An arginine on a loop, with a glutamate just two places before it, marks this site on a DUF2188 domain-containing protein from Catellatospora. Beside the loop, strands expose a methionine and further arginines. The binder is an antibody Fv. All structures and binding effects here come from computation and are not experimental results.

Target: MQRTVYRVMPAGQKWELREGERVVASHDRKEDLVNQARQTARDSKPSQLVIHDGEGRVEDESTYQDDPFPPAG

Starting antibody: VH: QVQLQQSGPELVRPGASVKISCKASGYSFTENVMNWVKQRPGQGLEWIGWIFPLYGITKYNEKFKGKATLTVDKSSSTAFMQLSSLTSEDSAVYFCATRVNDDKTYWGQGTTVTVSS VL: DIVMTQAAFSNPVTLGTSASISCRSSKSLVNSKGKIYLYWYLQRPGQSPQLLIYRVSNRASGVPDRFSGSGSGTDFALRISRVEAEDVGVYYCGQDSHFPTTFGTGTKLELK

Predicted complex (target, then binder):
């Protein structure tokens, strides 16, 4: 299944949200960008959000996908 | 199996530049930072910087800004470090290293650079 | 930059006995998220460094259980029980809690 991959990366004094090589958002504060990034990824299912720390390590990873078999009700 | 294969030893003159390579295999090259580390004989390890290959984003130790330039070729899964304006202080073994996750750190075999007149 | 201090040589040990290697940082390695990125590496003669311990006390894959790590704040130790000949080399601590990444100068394990 093809998923859209988003990454939160450090970029100089700021943080960038990227889809592939394209910068889709930028914020001075990581927390603000992460909040926007989570919403962006949820709105673009199926998707994956990878959050990096300031040293480039993967800090967190989330996958967003609609449940093909939701609970009855 | 992860492997980092570095280019061979270099003997260079002061003032010249050298470019060493680190060819990666066995993991996602573009999605993991590649670090470079300097080791002088008897001195220990100094971190030079890293590059995130997917985007070409770099972060340098301030001590090596202007000395080291990190690049990648994504199509060949190869990272490069260029050292400029070489002096005897640049004579060292240089390692590339990546961390696929915290418990899996991989180092290249090292590239010896010898700067002599 | 965070200075990582190690003695240049361990206390000499006899094969089969224990060794302890200390590492002290100039600043607490507890980062803003409460995590400690303190690592131990072994460099055997003629080889590249090998990860032994990650995040203070966790053994890396394939590392024997005679290696253990401990510590907090600024004081850290690597303990090697039942030292073997293959354990000879230089042991480095490294920190990645604060930019830039820094390493100790290394401790050479000496056998008696």
């Amino acid at each position: 299944m093809q998923r859209t991959v988003y990454r939160v990366m450090p970029a100089g004094q700021k943080w960038e949200l990227r889809e592939g090589e394209r910068v889709v958002a930028s914020h001075d504060r990581k927390e603000d960008l992460v909040n926007q990034a989570r919403q962006t990824a949820r709105d673009s299912k199926p998707s994956q959000l990878v959050i990096h720390d300031g040293e480039g390590r993967v800090e967190d990873e989330s996958t967003y996908q609609d449940d093909p078999f939701p609970p009855a009700g | 199996q992860v492997q980092l294969q570095q280019s061979g030893p270099e003997l260079v003159r002061p003032g010249a530049s050298v470019k060493i390579s680190c060819k990666a295999s066995g993991y996602s090259f573009t999605e993991n930072v590649m670090n470079w580390v300097k080791q002088r004989p008897g001195q220990g390890l100094e971190w030079i910087g890293w590059i995130f290959p997917l985007y070409g984003i770099t972060k340098y130790n301030e001590k090596f800004k202007g000395k080291a330039t990190l690049t990648v070729d994504k199509s060949s899964s190869t990272a490069f470090m260029q050292l400029s304006s070489l002096t005897s202080e640049d004579s060292a073994v240089y390692f590339c290293a990546t961390r696929v996750n915290d418990d899996k750190t991989y180092w290249g075999q090292g590239t010896t650079v010898t700067v002599s007149s | 930059d965070i200075v990582m201090t190690q003695a240049a040589f361990s206390n000499p040990v006899t094969l089969g006995t224990s060794a302890s290697i200390s590492c002290r940082s100039s600043k607490s390695l507890v980062n803003s998220k409460g995590k400690i990125y303190l690592y131990w590496y072994l460099q055997r003669p003629g080889q590249s460094p090998q990860l032994l311990i990650y995040r203070v006390s966790n053994r890396a894959s394939g590392v024997p259980d005679r290696f253990s790590g401990s510590g907090s704040g600024t004081d850290f130790a690597l303990r090697i029980s039942r030292v073997e000949a293959e354990d000879v080399g230089v042991y480095y601590c490294g920190q990645d809690s604060h930019f830039p990444t820094t390493f100790g100068t290394g401790t050479k394990l000496e056998l008696k």

Numbering runs sequentially along each chain, not by an antibody convention. Antibody residues are labelled heavy-chain or light-chain, and unlabelled residues belong to the target. Each design is made from the current lead and compared with it, beginning with the starting antibody.

Design 1 combines heavy-chain L54W and I57W with light-chain K33M. The leucine and isoleucine, both in CDR-H2, rest against Arg7 and Met9 respectively, while the CDR-L1 lysine grazes Glu59. Predicted binding is reduced, and no reliable bound structure emerges. Two tryptophans may crowd the strands, but the three effects cannot be separated.

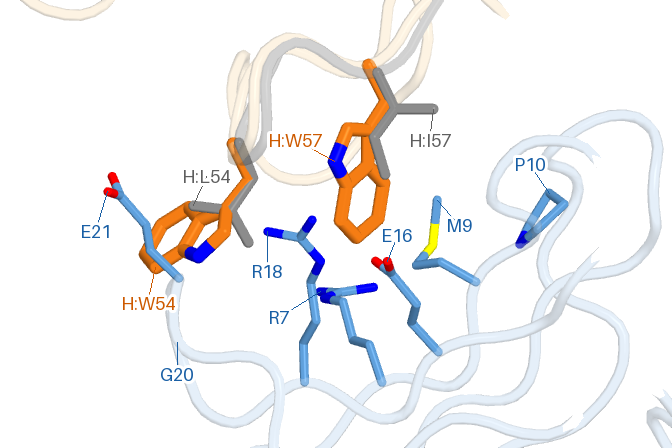
Heavy-chain L54W and I57W are overlaid on the earlier pose, with old side chains gray, new ones orange, and target residues such as Arg7 and Met9 blue. The close-ups each come from a single predicted structure, whose polar contacts are dashed; the text counts only contacts that most of the models share.

Design 2 makes heavy-chain D102N, at a CDR-H3 aspartate with no lasting target contact. The substitution is predicted to improve binding and enters the current lead. Asparagine lies against Arg57 and Val58 and hydrogen-bonds to the Val58 backbone. Its amide can donate a hydrogen bond where a carboxylate cannot, and neutrality may also suit this spot.

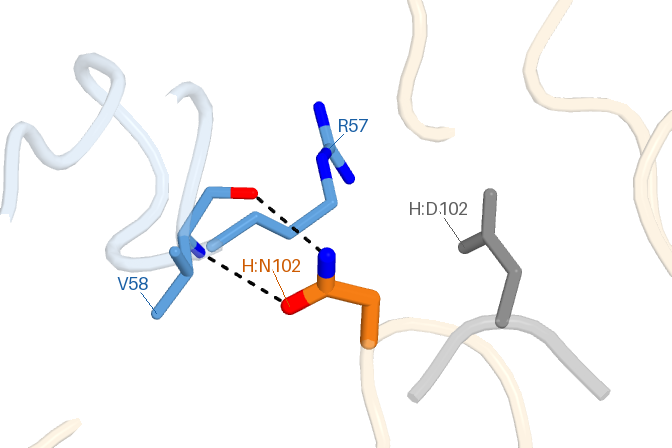
Heavy-chain D102N is shown with Arg57 and Val58.

Design 3 brings together heavy-chain F52L and Y55F and light-chain K33L. In CDR-H2, the phenylalanine covers Arg7, Met9 and His52, while the tyrosine spans Arg7, Met9, Arg18, Gly20 and Glu21 and hydrogen-bonds to the Gly20 backbone. The lysine skims Glu59. Predicted affinity decreases sharply, and the antibody cannot be placed reliably. Losing both a ring and a hydroxyl plausibly loosens its hold on the strands.

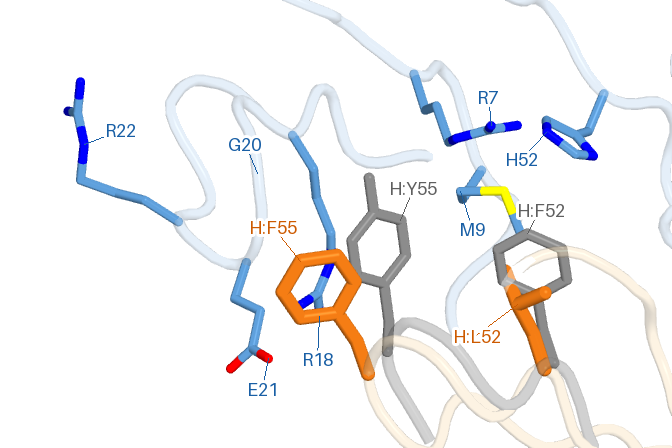
Heavy-chain F52L and Y55F are superimposed on the earlier pose near Arg7, Met9, Gly20 and His52.

Design 4 tests heavy-chain I57V, removing one carbon from a side chain that touches Met9. This is predicted to weaken binding. Valine only brushes Pro10 and Arg18, and heavy-chain Lys59 loses its salt bridge to Glu55. Isoleucine's extra length seems necessary to reach the methionine.

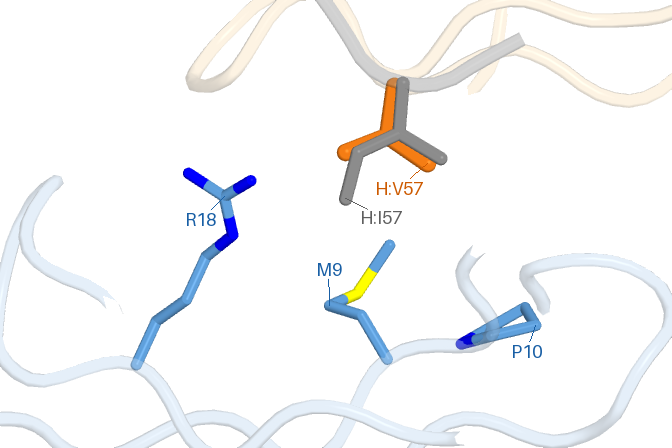
Heavy-chain I57V appears beside Met9, Pro10 and Arg18.

Design 5 pairs heavy-chain W50Y and I57D. The CDR-H2 tryptophan lies across Pro10, Glu55 and Gly56, hydrogen-bonding to the Glu55 backbone, and the isoleucine meets Met9. Predicted binding is greatly reduced, leaving the new contacts uncertain. Tyrosine may not reproduce the indole's geometry, and a carboxylate is a poor partner for methionine.

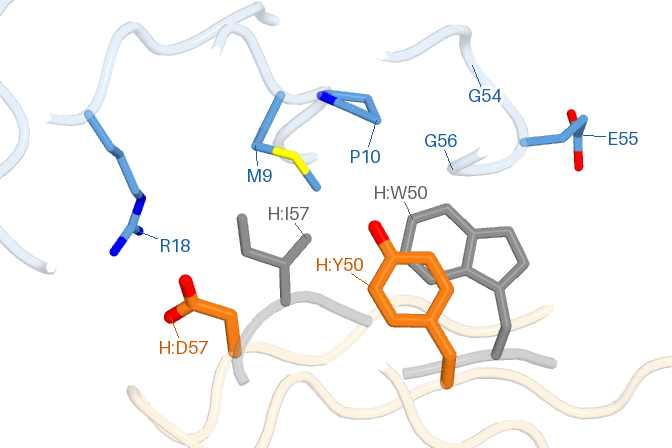
Heavy-chain W50Y and I57D are set on the earlier pose with Met9, Pro10 and Glu55.

Design 6 replaces the same two residues through heavy-chain W50N and I57E. The pair is predicted to impair binding severely and yields no dependable complex. Both pairings give up nonpolar surface and add negative charge, a likely shared cause, although neither isolates the tryptophan's role.

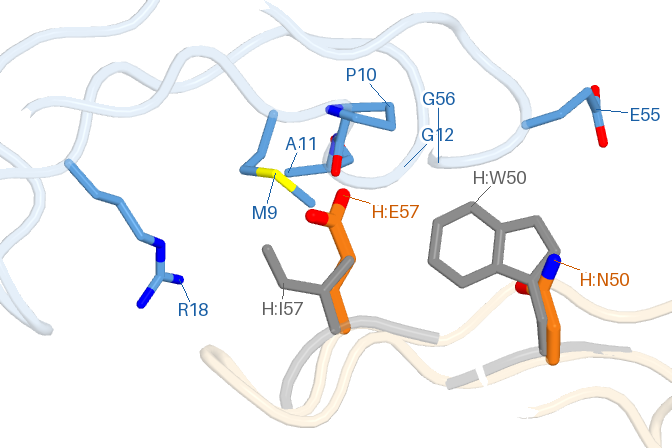
Heavy-chain W50N and I57E are overlaid on the earlier pose near Met9, Pro10 and Glu55.

Design 7 introduces light-chain F99H in CDR-L3, where phenylalanine just reaches Glu55. Predicted affinity increases, and this becomes the current lead. Histidine's contact with Glu55 is equally marginal here, so the contacts do not explain the gain, though a polar ring may be more comfortable beside a carboxylate.

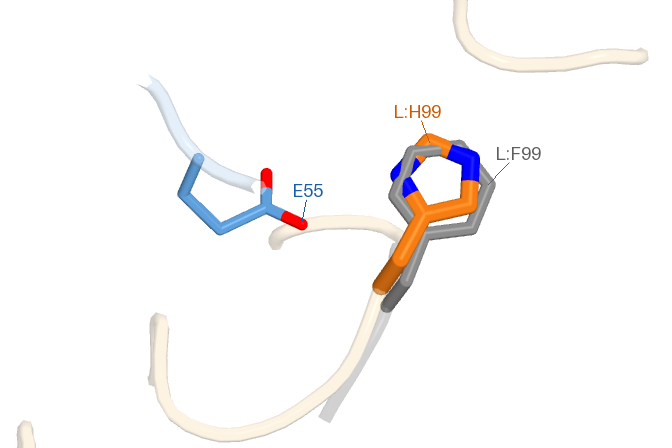
Light-chain F99H is drawn next to Glu55.

Design 8 carries heavy-chain L54Y and R99H. The leucine touches Arg7, and the CDR-H3 arginine hydrogen-bonds to the Glu55 backbone while sitting near the likewise positive Arg57. Predicted binding is much reduced, with no trustworthy pose. Any relief of repulsion may be outweighed by histidine's shorter reach or tyrosine's bulk.

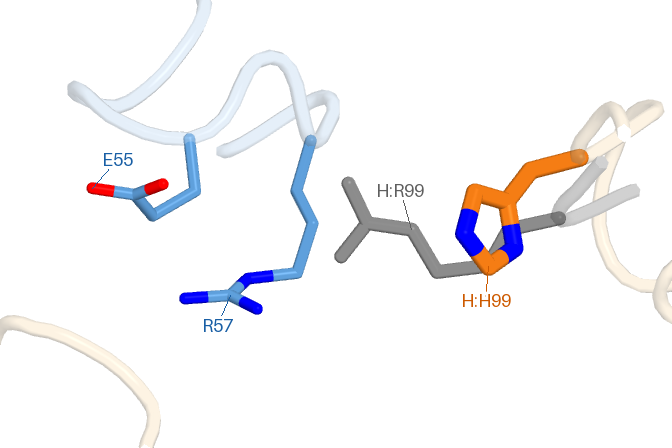
Heavy-chain R99H is placed on the earlier pose with Glu55 and Arg57.

Design 9 makes heavy-chain N102F, replacing the asparagine that contacts Arg57 and bonds to the Val58 backbone. This single substitution is predicted to weaken binding greatly. The new arrangement is unresolved, but a bulky ring unable to make that hydrogen bond probably fits poorly against exposed backbone.

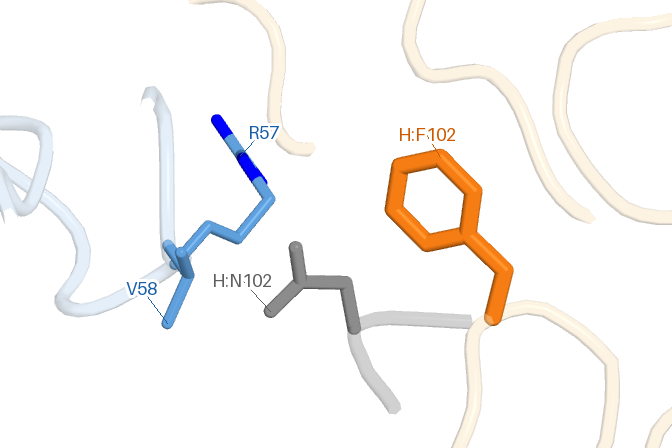
Heavy-chain N102F is superimposed on the earlier pose beside Arg57 and Val58.

Design 10 turns to CDR-H1 with heavy-chain E31Y, where glutamate forms a salt bridge with Arg7. Predicted affinity decreases steeply, and no convincing complex results. Tyrosine can stack on arginine but offers no opposite charge, which suggests that the ion pair matters.

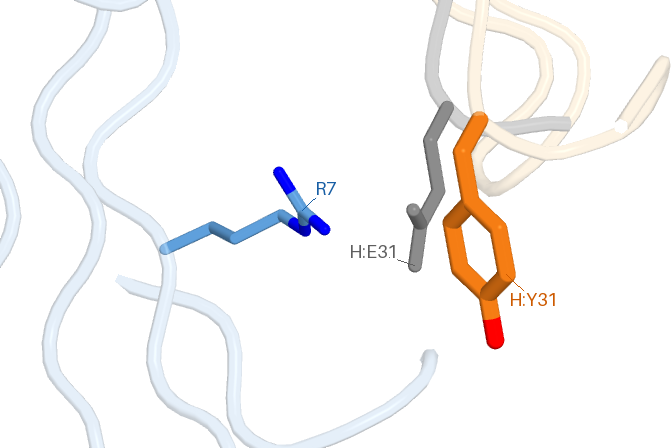
Heavy-chain E31Y is overlaid on the earlier pose with Arg7.

Design 11 combines heavy-chain L54H, Y55K and N102P. The original residues contact Arg7, the patch around Met9 and Gly20, and Arg57 with Val58, respectively. Together the changes are predicted to impair binding heavily, and the pose is uncertain. Lysine may be repelled by Arg7 and Arg18, and proline cannot donate a hydrogen bond, but no single cause is established.

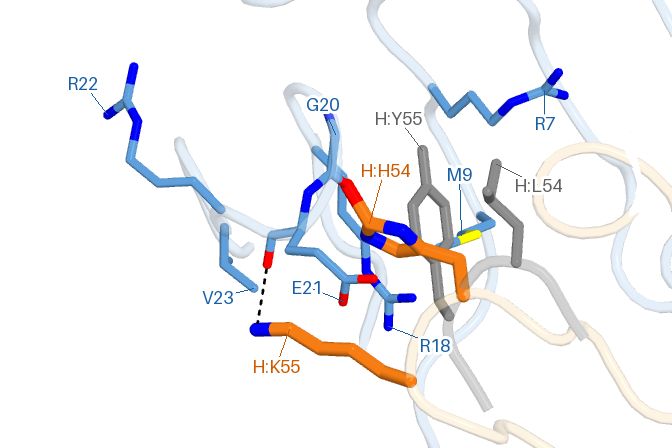
Heavy-chain L54H and Y55K are shown with Arg7, Met9, Arg18 and Glu21.

Design 12 joins heavy-chain S28N and T30L to light-chain D96S. Neither CDR-H1 residue has a persistent target contact. The CDR-L3 aspartate makes a salt bridge and a backbone hydrogen bond with Arg57, and also presses against the negative Glu55. Predicted binding is improved, and all three substitutions pass into the current lead. Serine keeps the backbone bond and adds a side-chain hydrogen bond to Arg57. The CDR-H1 pair stays off the target, and heavy-chain Leu54 loses touch with Arg7. Relief of repulsion from Glu55 is a plausible explanation, though the serine is not introduced alone.

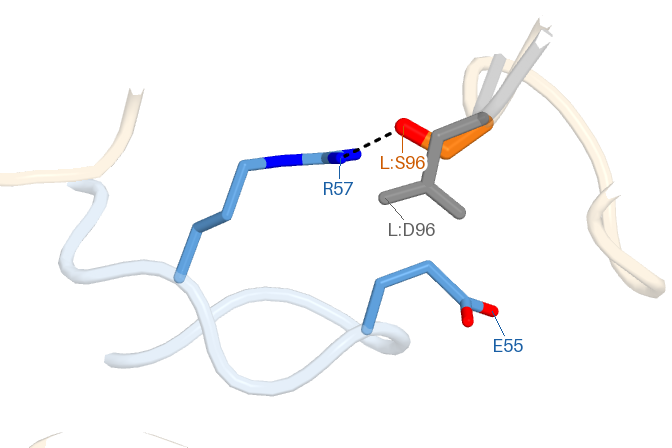
Light-chain D96S appears with Glu55 and Arg57.

Design 13 applies heavy-chain F52P and Y55W to the two rings covering Arg7 and Met9. Predicted affinity decreases markedly, and the new contacts cannot be assigned. Proline may distort CDR-H2, while tryptophan may not fit the tyrosine's place.

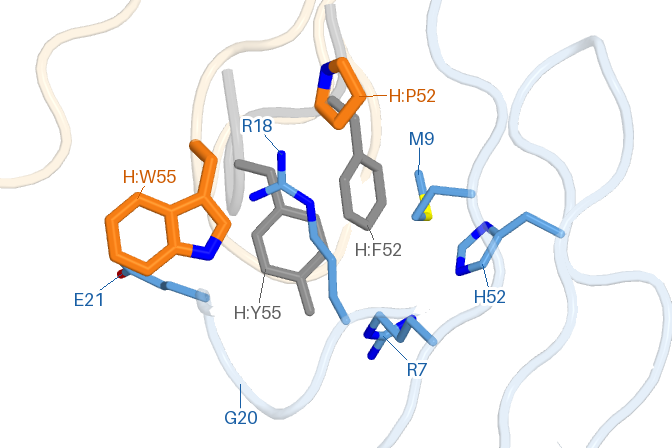
Heavy-chain F52P and Y55W are set on the earlier pose near Arg7, Met9, Arg18 and His52.

Design 14 makes heavy-chain G56A in CDR-H2 and heavy-chain K104P in CDR-H3, at positions without consistent target contact. The pair is predicted to strengthen binding and joins the current lead. Neither new residue engages the target, although heavy-chain Lys59 now leans against Glu55. Alanine and proline both restrict backbone motion, so the benefit may come indirectly from steadier loops.

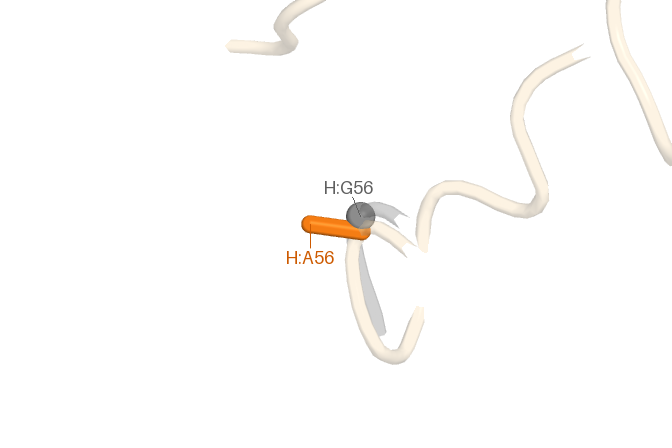
Heavy-chain G56A is shown with no target residue near enough to draw.

Design 15 combines heavy-chain F52L and N102D. The phenylalanine covers Arg7, Met9 and His52, and the asparagine touches Arg57 and bonds to the Val58 backbone. Predicted binding is strongly reduced. Leucine retains only Met9. Heavy-chain Val33 and Lys59 stop resting on Gly56 and Glu55 respectively, while light-chain Lys33 settles against Glu59. Aspartate keeps the asparagine's contacts, so the preference in design 2 may reflect charge more than the hydrogen bond itself. Both substitutions probably contribute.

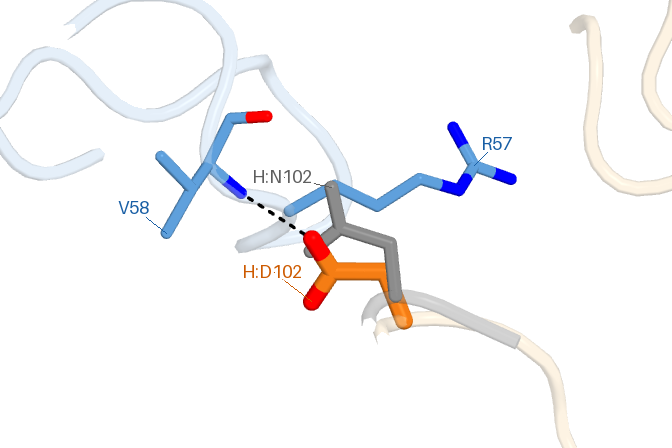
Heavy-chain N102D is drawn with Arg57 and Val58.

Design 16 tests light-chain S96G, at the serine that bonds to Arg57 through both backbone and side chain. Predicted binding is essentially unchanged, and the current lead keeps serine. Glycine preserves only the backbone bond, so the hydroxyl appears dispensable. This fits the idea that removing the charge is what counts here.

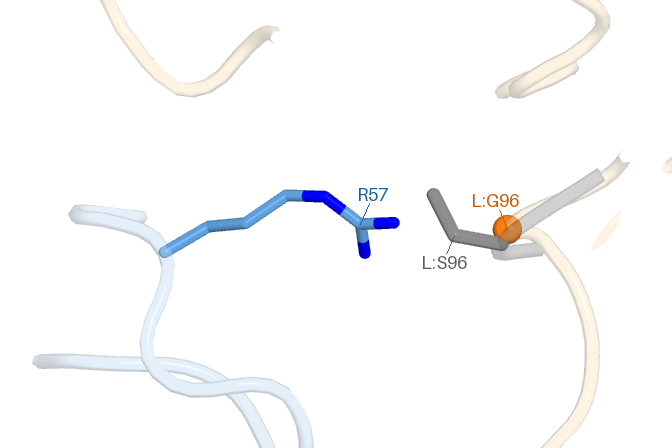
Light-chain S96G appears beside Arg57.

Design 17 pairs heavy-chain Y55I with light-chain Y37I. The first tyrosine spans the patch from Arg7 to Glu21 and bonds to Gly20, and the second, in CDR-L1, lies against Arg57. These changes are predicted to weaken binding substantially. Light-chain Ile37 still touches Arg57, but heavy-chain Ile55 gives up Arg7, Met9 and the hydrogen bond. Heavy-chain Trp50 and Lys59 gain contacts around Met9, Pro10 and Gly54 while losing their bonds to the Glu55 side chain. Lost aromatic coverage may thus unsettle neighbouring contacts too.

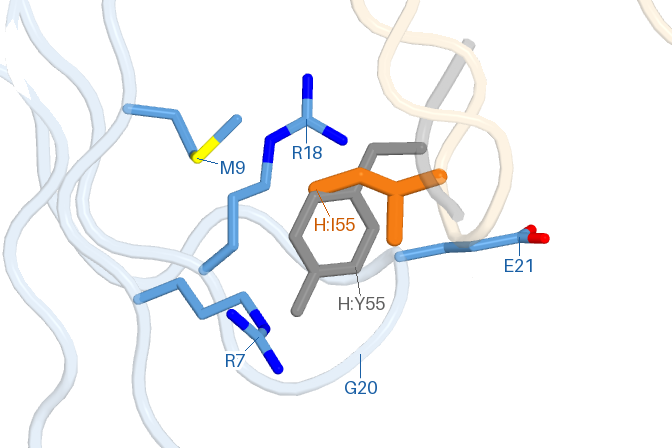
Heavy-chain Y55I is shown with Arg7, Met9, Arg18, Gly20 and Glu21.

The best overall is design 14, whose predicted binding is greatly improved over the start and whose interface is modelled with confidence. It carries heavy-chain S28N, T30L, G56A, D102N and K104P, plus light-chain D96S and F99H.

Its sequence: VH: QVQLQQSGPELVRPGASVKISCKASGYNFLENVMNWVKQRPGQGLEWIGWIFPLYAITKYNEKFKGKATLTVDKSSSTAFMQLSSLTSEDSAVYFCATRVNNDPTYWGQGTTVTVSS VL: DIVMTQAAFSNPVTLGTSASISCRSSKSLVNSKGKIYLYWYLQRPGQSPQLLIYRVSNRASGVPDRFSGSGSGTDFALRISRVEAEDVGVYYCGQSSHHPTTFGTGTKLELK

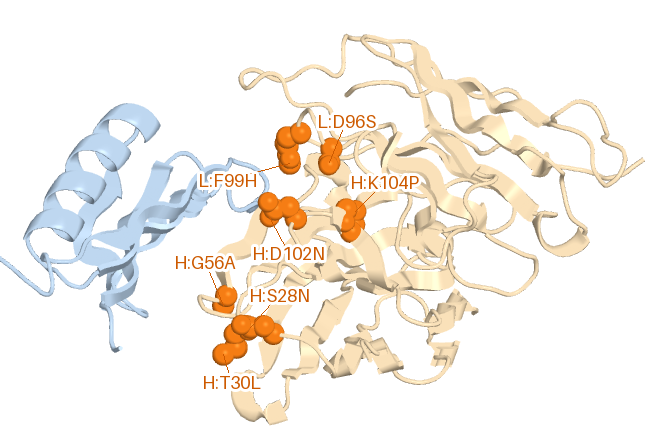
The whole complex shows the target in pale blue, the antibody in pale orange and the substituted side chains as orange spheres.

On the strands, the predictions favor aromatic coverage of Arg7 and Met9 by heavy-chain Phe52 and Tyr55, with heavy-chain Ile57 long enough to reach Met9. Heavy-chain Glu31 supplies the opposite charge for Arg7, and heavy-chain Lys74, never varied, does so for Glu21.

Along the loop, they favor keeping heavy-chain Trp50 and surrounding Glu55 with hydrogen-bond donors: heavy-chain Lys59 and Arg99, and light-chain His99, which bonds to it in the best design. Around Arg57 and Val58, the preferred partners are a neutral amide at heavy-chain 102 and a small uncharged residue at light-chain 96, alongside light-chain Tyr37. Stiffening the antibody loops away from the contacts may also help. The predictions argue against shrinking the CDR-H2 rings, adding bulk at heavy-chain 54, 57 or 102, and placing acids against Met9, Glu55 or Val58, although several of these lessons rest on combined substitutions.